Designing an antibody Fv against an Actinomycetaceae DUF985 protein

The target is a DUF985 domain-containing protein from Actinomycetaceae, possibly just one domain of it.

Target sequence: MTDQLDVSTEAIGLVNSLCLEPHPEGGWFRRTWTAPAVVETEGGRRATASAILFLLDQDMEARWHVVRSDELWLWHGPGALEIQFGGTGDAPCNQPETIILGAPQVSTVNEAGTQSASPSPDQAGTPQVPTDAANPVQVLVKAGTWQRTFARDSVALATCVVSPEFTYEDWRLAENV

Starting heavy and light chains, each numbered sequentially: VH: EVQLQQSGAELVKPGASVKLSCTASGFNIKYNFMHWVKQRPEKGLEWIGRIFAGYNYIKYDPKFQDKATITADTSSNTAYLQLSSLTSEDTAVYYCAGQLEVAIKYWGQGTTLTVSS VL: DIQMTQSPASLSASVGETVTITCRASGNITNELAWYQQKQGKSPQLLVYNARTLKDGVPSRFSGSGSGTQYSLKINSLQPEDFGSYYCQHSKEPPWTFGGGTKLEIK

Predicted complex (target, then binder):
């Protein structure tokens, strides 16, 4: 009993209610959609897309892996997901770049006078780019990019869409050194 | 090198229960599925179920759900298969099998269970 | 649950011949299929996973193929050590059911 991983009550509840199973990367998943259309790829025929639910509990990791297809992460909460990008080499790089998916922070337009100035774009149809720390709610991991994901604070759920379809033929985990 | 060492042959009477064991070395059951597979004499392979011991996550084939109980002890790196209310249909060789990533890669030597009056 | 229909149940062939064993899944298993060899009195051994990837050390005369619901194992130029039983298994989702097996006997 003492050698089990500490899984929170929230995670157990979600695993059961969403009918998830352990994933080879870590965490839990279930395939929820496979597109009916098919495309030829270098690795053979694939559906044009697939989707899974993916769950990490606090302090759990989706280990370093790479997929030959694009993967779109769509955050559902409640916890934030830290996604690290390890480049396109034969192994993850030593200093990966990091993105946090999480709850978008509601901007307040009335923090006047203290907001850091940034150059305004020239006006016609003002494009707005938030300059301060809104968490993105989705991110694309391009094909062939090493990725690793953590849930640091609490249980976190995402949908992962892979296009063309995810297959384990197109996937590998990093070798431990 | 991975080794799955199973417990010795069992001869038991109908109606009894038995608990078979599978101790792994070079393969950590806390982080990898262990499967159980039944093979009756001169018959094919039947999947019983699997356990991910780190999460205590267990799945059975429905036809074994009332017959088999899969457990594990991560401190001894040992998986167990308990079979209850034994009948002659339970006479078989039982394999434990270690999953690496997406496929069963490692097999124990099998444990022969004979149920005889 | 996904069921696997394996054929033939038995097959006689001579050394040097080429044989093919097939498995049909009752639903799309997206190449999540393995092939095992079991020699008399021994544990099964993995030959092929992901439908067509040979396990390290398996001779190249073995090959897996197929997609969707239809899969095959081909053994070119049979050798004496290839005789035994062969099983497919899907790994799409539990239960990870096996095909009924093919006993390959020397003719």
């Amino acid at each position: 009993m003492t050698d089990q991983l500490d899984v929170s009550t929230e995670a157990i509840g979600l695993v059961n209610s969403l009918c998830l199973e352990p994933h080879p990367e870590g965490g839990w998943f279930r395939r929820t959609w496979t597109a009916p259309a098919v495309v030829e790829t270098e690795g053979g025929r694939r559906a044009t897309a697939s989707a899974i639910l993916f769950l990490l509990d606090q302090d759990m990791e989706a280990r370093w892996h790479v997929v030959r297809s694009d993967e779109l992460w769509l955050w559902h909460g409640p916890g934030a997901l830290e996604i690290q990008f390890g480049g396109t080499g034969d192994a993850p790089c030593n200093q990966p770049e990091t993105i946090i998916l999480g709850a978008p922070q509601v901007s307040t337009v009335n923090e006047a006078g203290t907001q850091s100035a940034s150059p305004s774009p020239d006006q016609a149809g003002t494009p707005q780019v938030p300059t301060d720390a809104a968490n993105p709610v989705q991110v694309l991991v391009k094909a062939g990019t090493w990725q690793r994901t953590f849930a640091r604070d609490s249980v976190a759920l995402a949908t992962c869409v892979v296009s063309p379809e995810f297959t384990y033929e197109d996937w590998r985990l990093a070798e431990n050194v | 090198e991975v080794q799955l060492q199973q417990s010795g042959a069992e001869l038991v009477k109908p109606g009894a229960s038995v608990k078979l064991s599978c101790t792994a070395s070079g393969f950590n059951i806390k982080y990898n599925f262990m499967h159980w597979v039944k093979q009756r004499p001169e018959k094919g392979l039947e999947w019983i179920g699997r356990i991910f011991a780190g999460y205590n996550y267990i799945k059975y084939d429905p036809k074994f759900q009332d017959k088999a109980t899969i457990t594990a002890d991560t401190s001894s790196n040992t998986a167990y298969l308990q079979l209850s209310s034994l009948t002659s249909e339970d006479t078989a060789v039982y394999y434990c099998a270690g999953q690496l990533e997406v496929a069963i890669k490692y097999w124990g030597q099998g444990t022969t269970l004979t149920v005889s009056s | 649950d996904i069921q696997m229909t394996q054929s033939p149940a038995s097959l006689s062939a001579s050394v040097g011949e080429t044989v093919t064993i097939t498995c049909r899944a009752s639903g799309n298993i997206t190449n999540e299929l393995a092939w095992y060899q079991q020699k008399q009195g021994k544990s099964p051994q993995l030959l092929v996973y992901n439908a067509r990837t040979l396990k390290d050390g398996v001779p190249s005369r073995f090959s897996g193929s197929g997609s969707g619901t239809q899969y095959s194992l081909k053994i070119n130029s049979l050798q004496p050590e290839d005789f035994g039983s062969y099983y497919c298994q899907h790994s799409k989702e539990p239960p990870w059911t096996f095909g009924g097996g093919t006993k390959l006997e020397i003719k």

Every structure and outcome here is a computer prediction, not a laboratory measurement.

1. What does heavy p.Asn28Thr do in CDR-H1? Computed binding stays about level. Neither polar side chain holds a lasting contact with the target, so the starting design remains the reference.

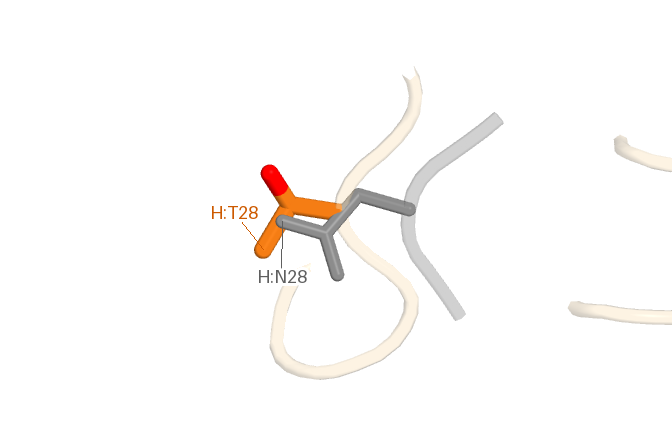
Heavy p.Asn28Thr, with no target residue near enough to draw; close-ups show old side chains gray, new ones orange and target residues blue. These views use one predicted model apiece and draw its polar contacts as dashes; some don't hold up in repeat predictions, and the text doesn't count them.

2. How do heavy p.Gly54Leu and p.Tyr57Phe fare together in CDR-H2? Predicted affinity falls, and both are dropped. Gly54's backbone hydrogen bond with target Leu5 gives way to a glancing touch on Asp3, and heavy Lys30 and Tyr31 also leave Leu5. Phe57 keeps target Glu21 and Pro22 and adds Val15 and Trp28. Neither change can be blamed individually.

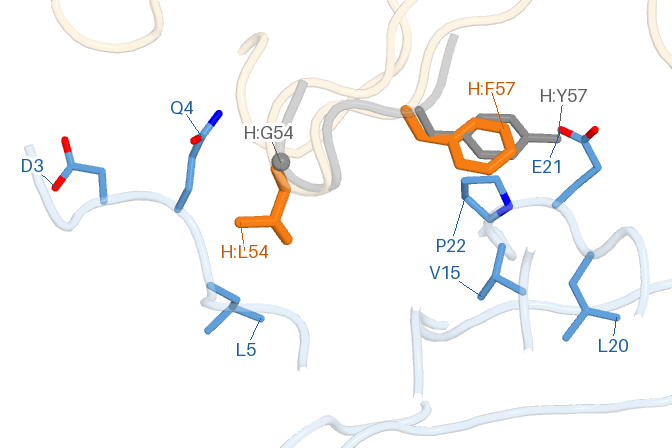
Heavy p.Gly54Leu and p.Tyr57Phe with target Asp3, Leu5, Glu21 and Pro22.

3. What about heavy p.Glu101Gln with p.Val102Tyr in CDR-H3? This mutant scores below the reference and is set aside. Neutral Gln101 keeps target Trp171 but loses Leu173, while Tyr102 lies against target Tyr168 as valine did. The lost charge or the added bulk could be responsible.

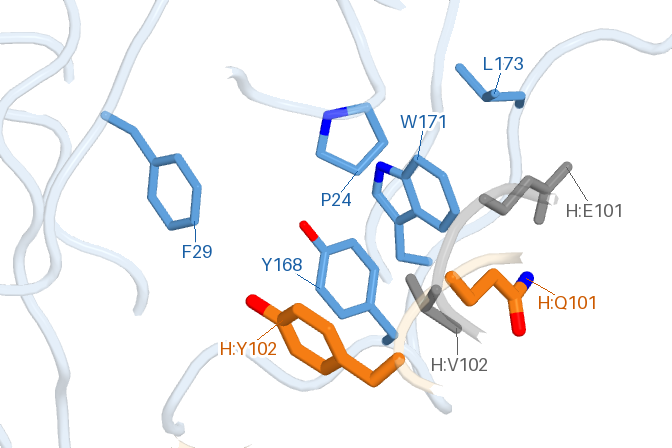
Heavy p.Glu101Gln and p.Val102Tyr with target Tyr168, Trp171 and Leu173.

4. What follows from heavy p.Lys30Ser in CDR-H1? Computed binding goes up, making this the reference. Lysine rested against target Leu5, whereas serine hydrogen-bonds to the backbone of Asp3, and heavy Tyr55 gains target Val7. A short hydroxyl side chain seems to suit the exposed backbone of the target's N-terminal loop.

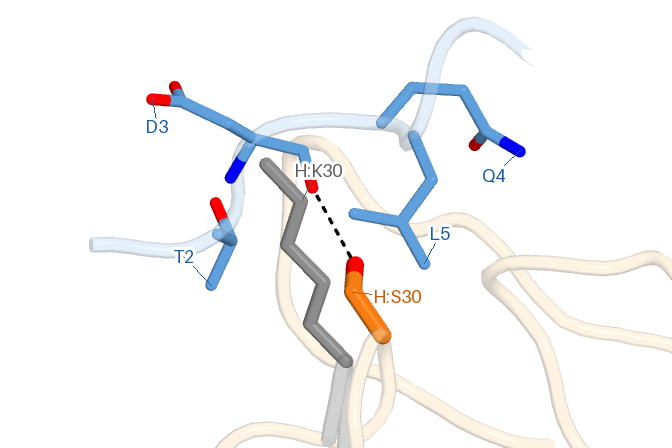
Heavy p.Lys30Ser with target Thr2, Asp3, Gln4 and Leu5.

5. How does heavy p.Phe33Leu in CDR-H1 combine with heavy p.Arg50Lys in CDR-H2? The predicted loss is large, so neither stays. Lys50 preserves the salt bridge to target Glu21, but Leu33 loses phenylalanine's hold on Pro22. The binder repositions, parting heavy Tyr55 from Pro22 and light Asn31 from target Glu169. Aromatic rings stack well on proline, which makes position 33 a suspect, though the pairing prevents a verdict.

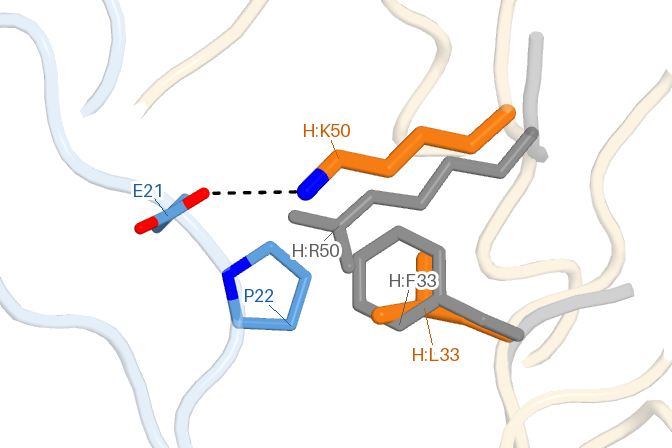
Heavy p.Phe33Leu and p.Arg50Lys with target Glu21 and Pro22.

6. What happens with light p.Arg52His in CDR-L2 and light p.Pro94Asn in CDR-L3? Predicted affinity rises, and both join the reference. Arg52 had a salt bridge to target Glu169 and a hydrogen bond to the Gly43 backbone, but sat near the positive Arg46. Histidine simply hydrogen-bonds to Glu169. Asn94, like proline, only grazes target Glu21. Relieved repulsion is a plausible cause, though neither change is tested alone.

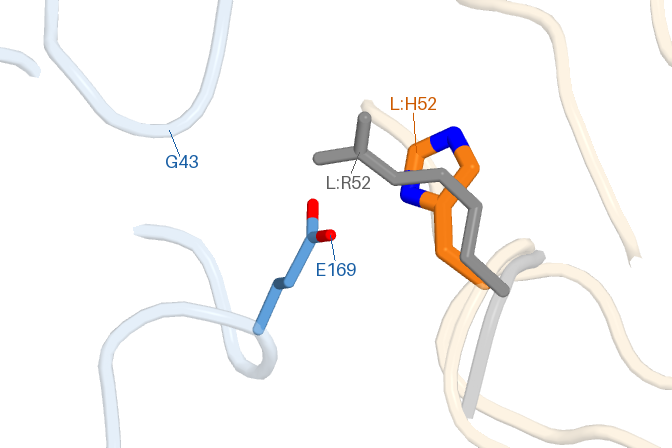
Light p.Arg52His with target Gly43 and Glu169.

7. What does heavy p.Val102Phe do by itself? The mutant is predicted to bind more weakly and is discarded. Valine touched target Tyr168 and Trp171, and the ring trades Trp171 for Phe29. Nearby contacts reshuffle, with heavy Glu101 moving from target Leu173 to Tyr168. Together with the earlier tyrosine, this suggests that position 102 prefers a compact side chain.

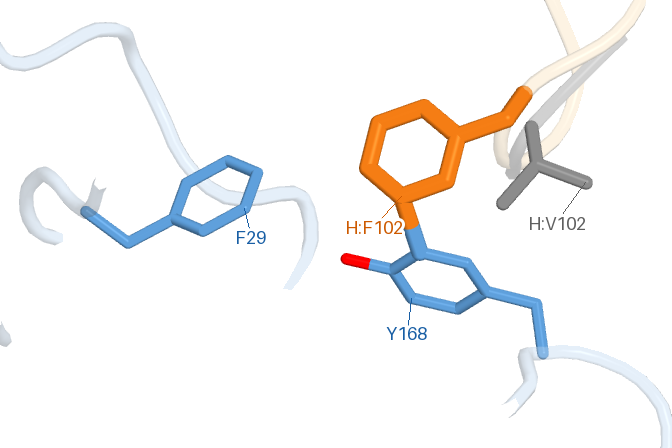
Heavy p.Val102Phe with target Phe29 and Tyr168, the old binder overlaid on the new pose.

8. And heavy p.Arg50Ser? Computed binding goes down, so arginine stays. Serine, short and uncharged, cannot reproduce the salt bridge to target Glu21, and heavy Val102 also loses target Trp171. The charge pair probably helps anchor the binder.

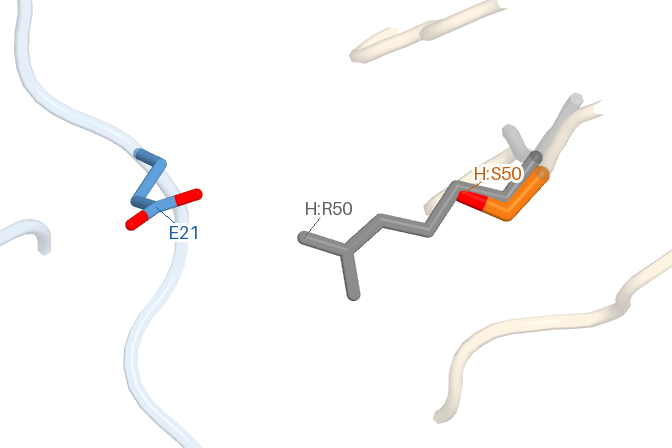
Heavy p.Arg50Ser with target Glu21.

9. Where do heavy p.Tyr31Trp and light p.Asn50Gly lead? The mutant scores far below the reference, which stands. Trp31 meets target Leu5 as tyrosine did. In CDR-L2, Asn50 hydrogen-bonded to the backbone of target Tyr168 and nestled against it and Glu169, while glycine only brushes Glu169. Heavy Tyr55 also loses target Val7. The missing asparagine may matter, but so may the larger ring.

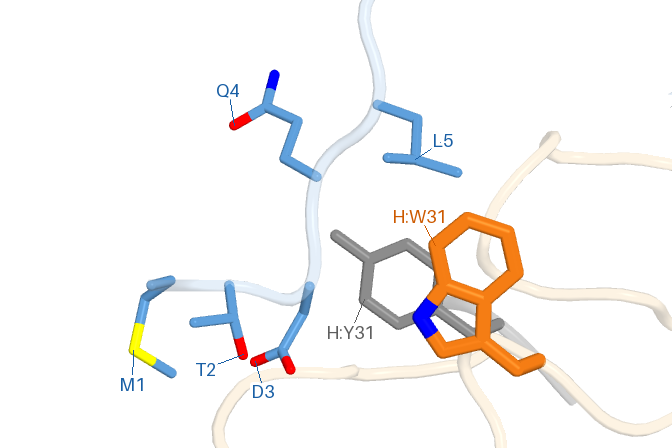
Heavy p.Tyr31Trp with target Met1 through Leu5.

10. What is the effect of heavy p.Gly54Met? Predicted affinity falls sharply, and glycine is retained. Methionine settles against target Leu5, which glycine only skims in this reference, but heavy Tyr31 and Tyr55 both lose Leu5. This long side chain may gain its contact at its neighbors' expense.

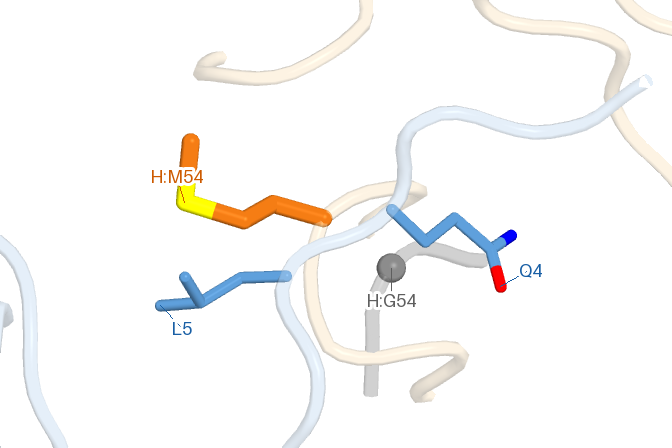
Heavy p.Gly54Met with target Gln4 and Leu5.

11. How does heavy p.Phe33Arg fare? It brings a large predicted loss and is rejected. Phenylalanine lay against target Pro22, but with arginine the complex is too uncertain for its contacts to be read. As with leucine, losing the ring over proline is a possible explanation.

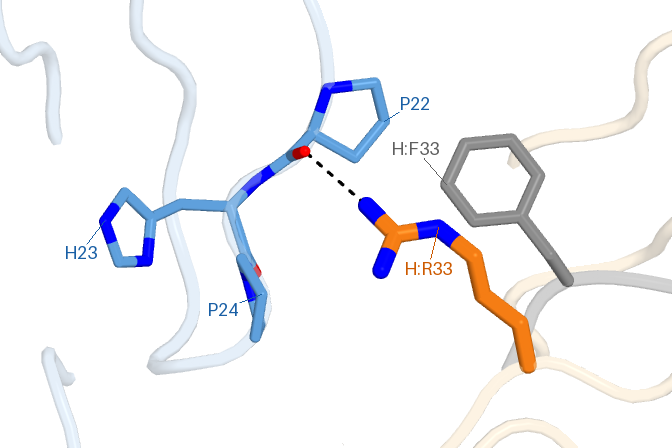
Heavy p.Phe33Arg with target Pro22, His23 and Pro24.

12. What comes of light p.Asn31Asp in CDR-L1 with light p.Asn94Tyr? Computed binding goes up, and both are carried forward. Asp31 gives up asparagine's hydrogen bond to target Glu169, while Tyr94 turns a faint touch on Glu21 into close packing and a hydrogen bond. The binder resettles: heavy Tyr31 swaps target Leu5 for Arg63, heavy Gly54 bonds to the Leu5 backbone, and CDR-H3 loses some contact. Tyrosine's reach is a likely contributor, but is not isolated.

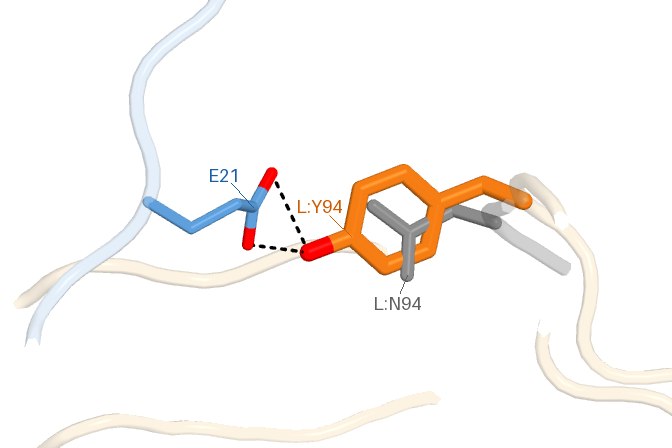
Light p.Asn94Tyr with target Glu21, the old binder overlaid on the new pose.

13. What does light p.Thr30Ile do in CDR-L1? Predicted affinity hardly moves, and the reference is unchanged. Neither the polar nor the hydrophobic side chain steadily engages the target.

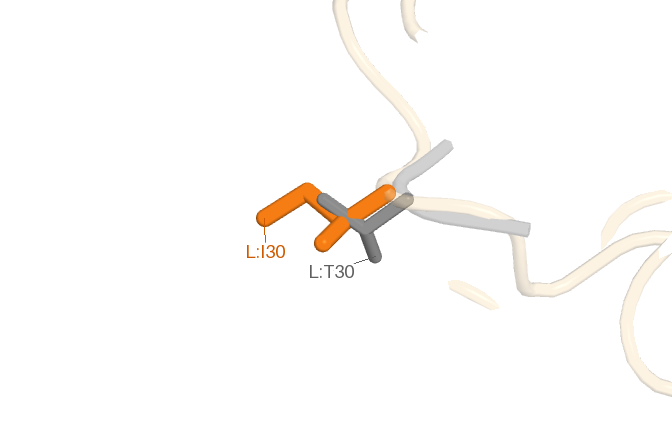
Light p.Thr30Ile, with no target residue near enough to draw.

14. What does heavy p.Asn28Thr do in the present reference? The mutant scores about the same and is not kept. Position 28 again makes no lasting contact, and heavy Thr74 slips off target Asp3 at no evident cost.

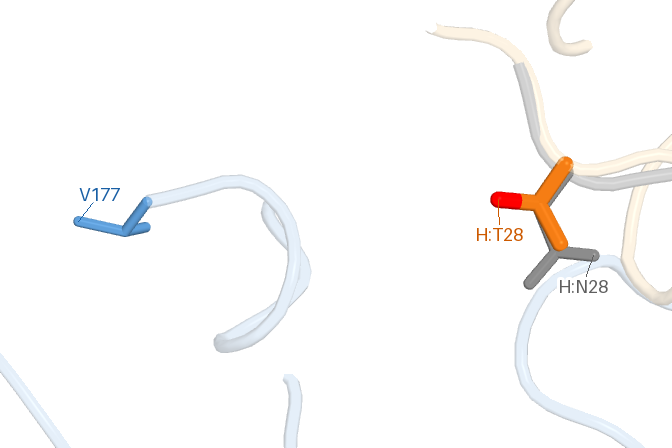
Heavy p.Asn28Thr with target Val177.

15. How about heavy p.Ala53Pro in CDR-H2? Computed binding is essentially unchanged, so alanine stays. Both residues just skim target Gln4, and heavy Thr74 again leaves Asp3. The loop appears to tolerate the more rigid residue.

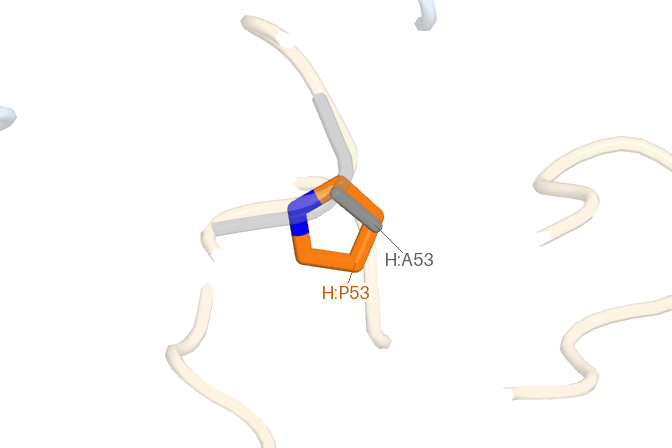
Heavy p.Ala53Pro, with no target residue near enough to draw.

16. What does heavy p.Gly54Leu do on its own? The mutant is predicted to bind more tightly and becomes the reference. Leucine keeps the backbone hydrogen bond with target Leu5 and adds hydrophobic contact with it. Heavy Tyr31 gains target Thr2, and framework residue heavy Thr74 bonds to the Thr2 and Gln4 backbones, although heavy Tyr55 loses target Met60. The earlier leucine came with Phe57, and both it and methionine lacked this Leu5 bond, so the benefit probably depends on the surrounding residues and pose.

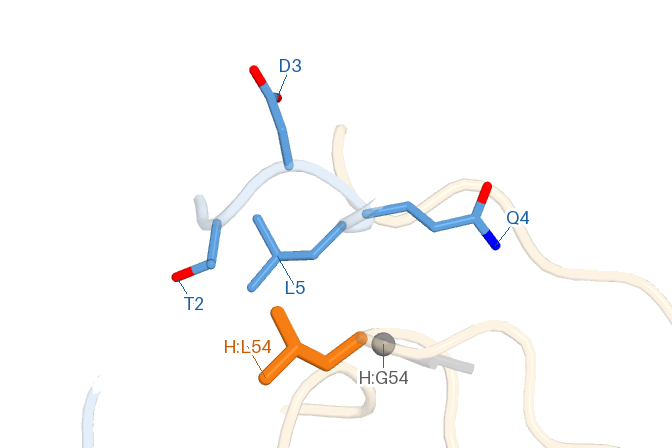
Heavy p.Gly54Leu with target Thr2, Asp3, Gln4 and Leu5.

This last mutant is the best overall, with a confidently modelled interface and predicted binding far above the start. It carries heavy p.Lys30Ser and p.Gly54Leu, and light p.Asn31Asp, p.Arg52His and p.Pro94Tyr (by way of asparagine).

Final sequences: VH: EVQLQQSGAELVKPGASVKLSCTASGFNISYNFMHWVKQRPEKGLEWIGRIFALYNYIKYDPKFQDKATITADTSSNTAYLQLSSLTSEDTAVYYCAGQLEVAIKYWGQGTTLTVSS VL: DIQMTQSPASLSASVGETVTITCRASGNITDELAWYQQKQGKSPQLLVYNAHTLKDGVPSRFSGSGSGTQYSLKINSLQPEDFGSYYCQHSKEYPWTFGGGTKLEIK

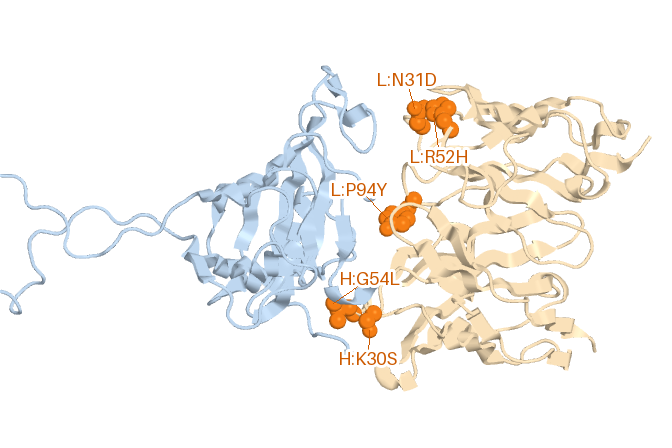
The final complex, target pale blue and binder pale orange, with side chains that differ from the start as orange spheres.

What does this target want? The predictions favor aromatic rings around its Pro22, supplied by heavy Phe33, Phe52, Tyr55 and Tyr57. Its Glu21 suits a positive partner, heavy Arg50, with hydrogen bonds from heavy Tyr57 and light Tyr94. Its N-terminal loop favors small hydroxyl residues that bond to backbone, heavy Ser30 and Thr74, plus leucine at heavy 54 where the backbone bond to Leu5 survives. Heavy Glu101 and a compact Val102 cover the target's Tyr168 and Trp171 patch.

The predictions disfavor losing the ring at heavy 33 or the charge at heavy 50, placing aromatics at heavy 102, and using methionine at heavy 54 in the setting tried. Heavy Trp31 with light Gly50 is also a pairing to avoid, while the changes tried at heavy 28, heavy 53 and light 30 make little computed difference.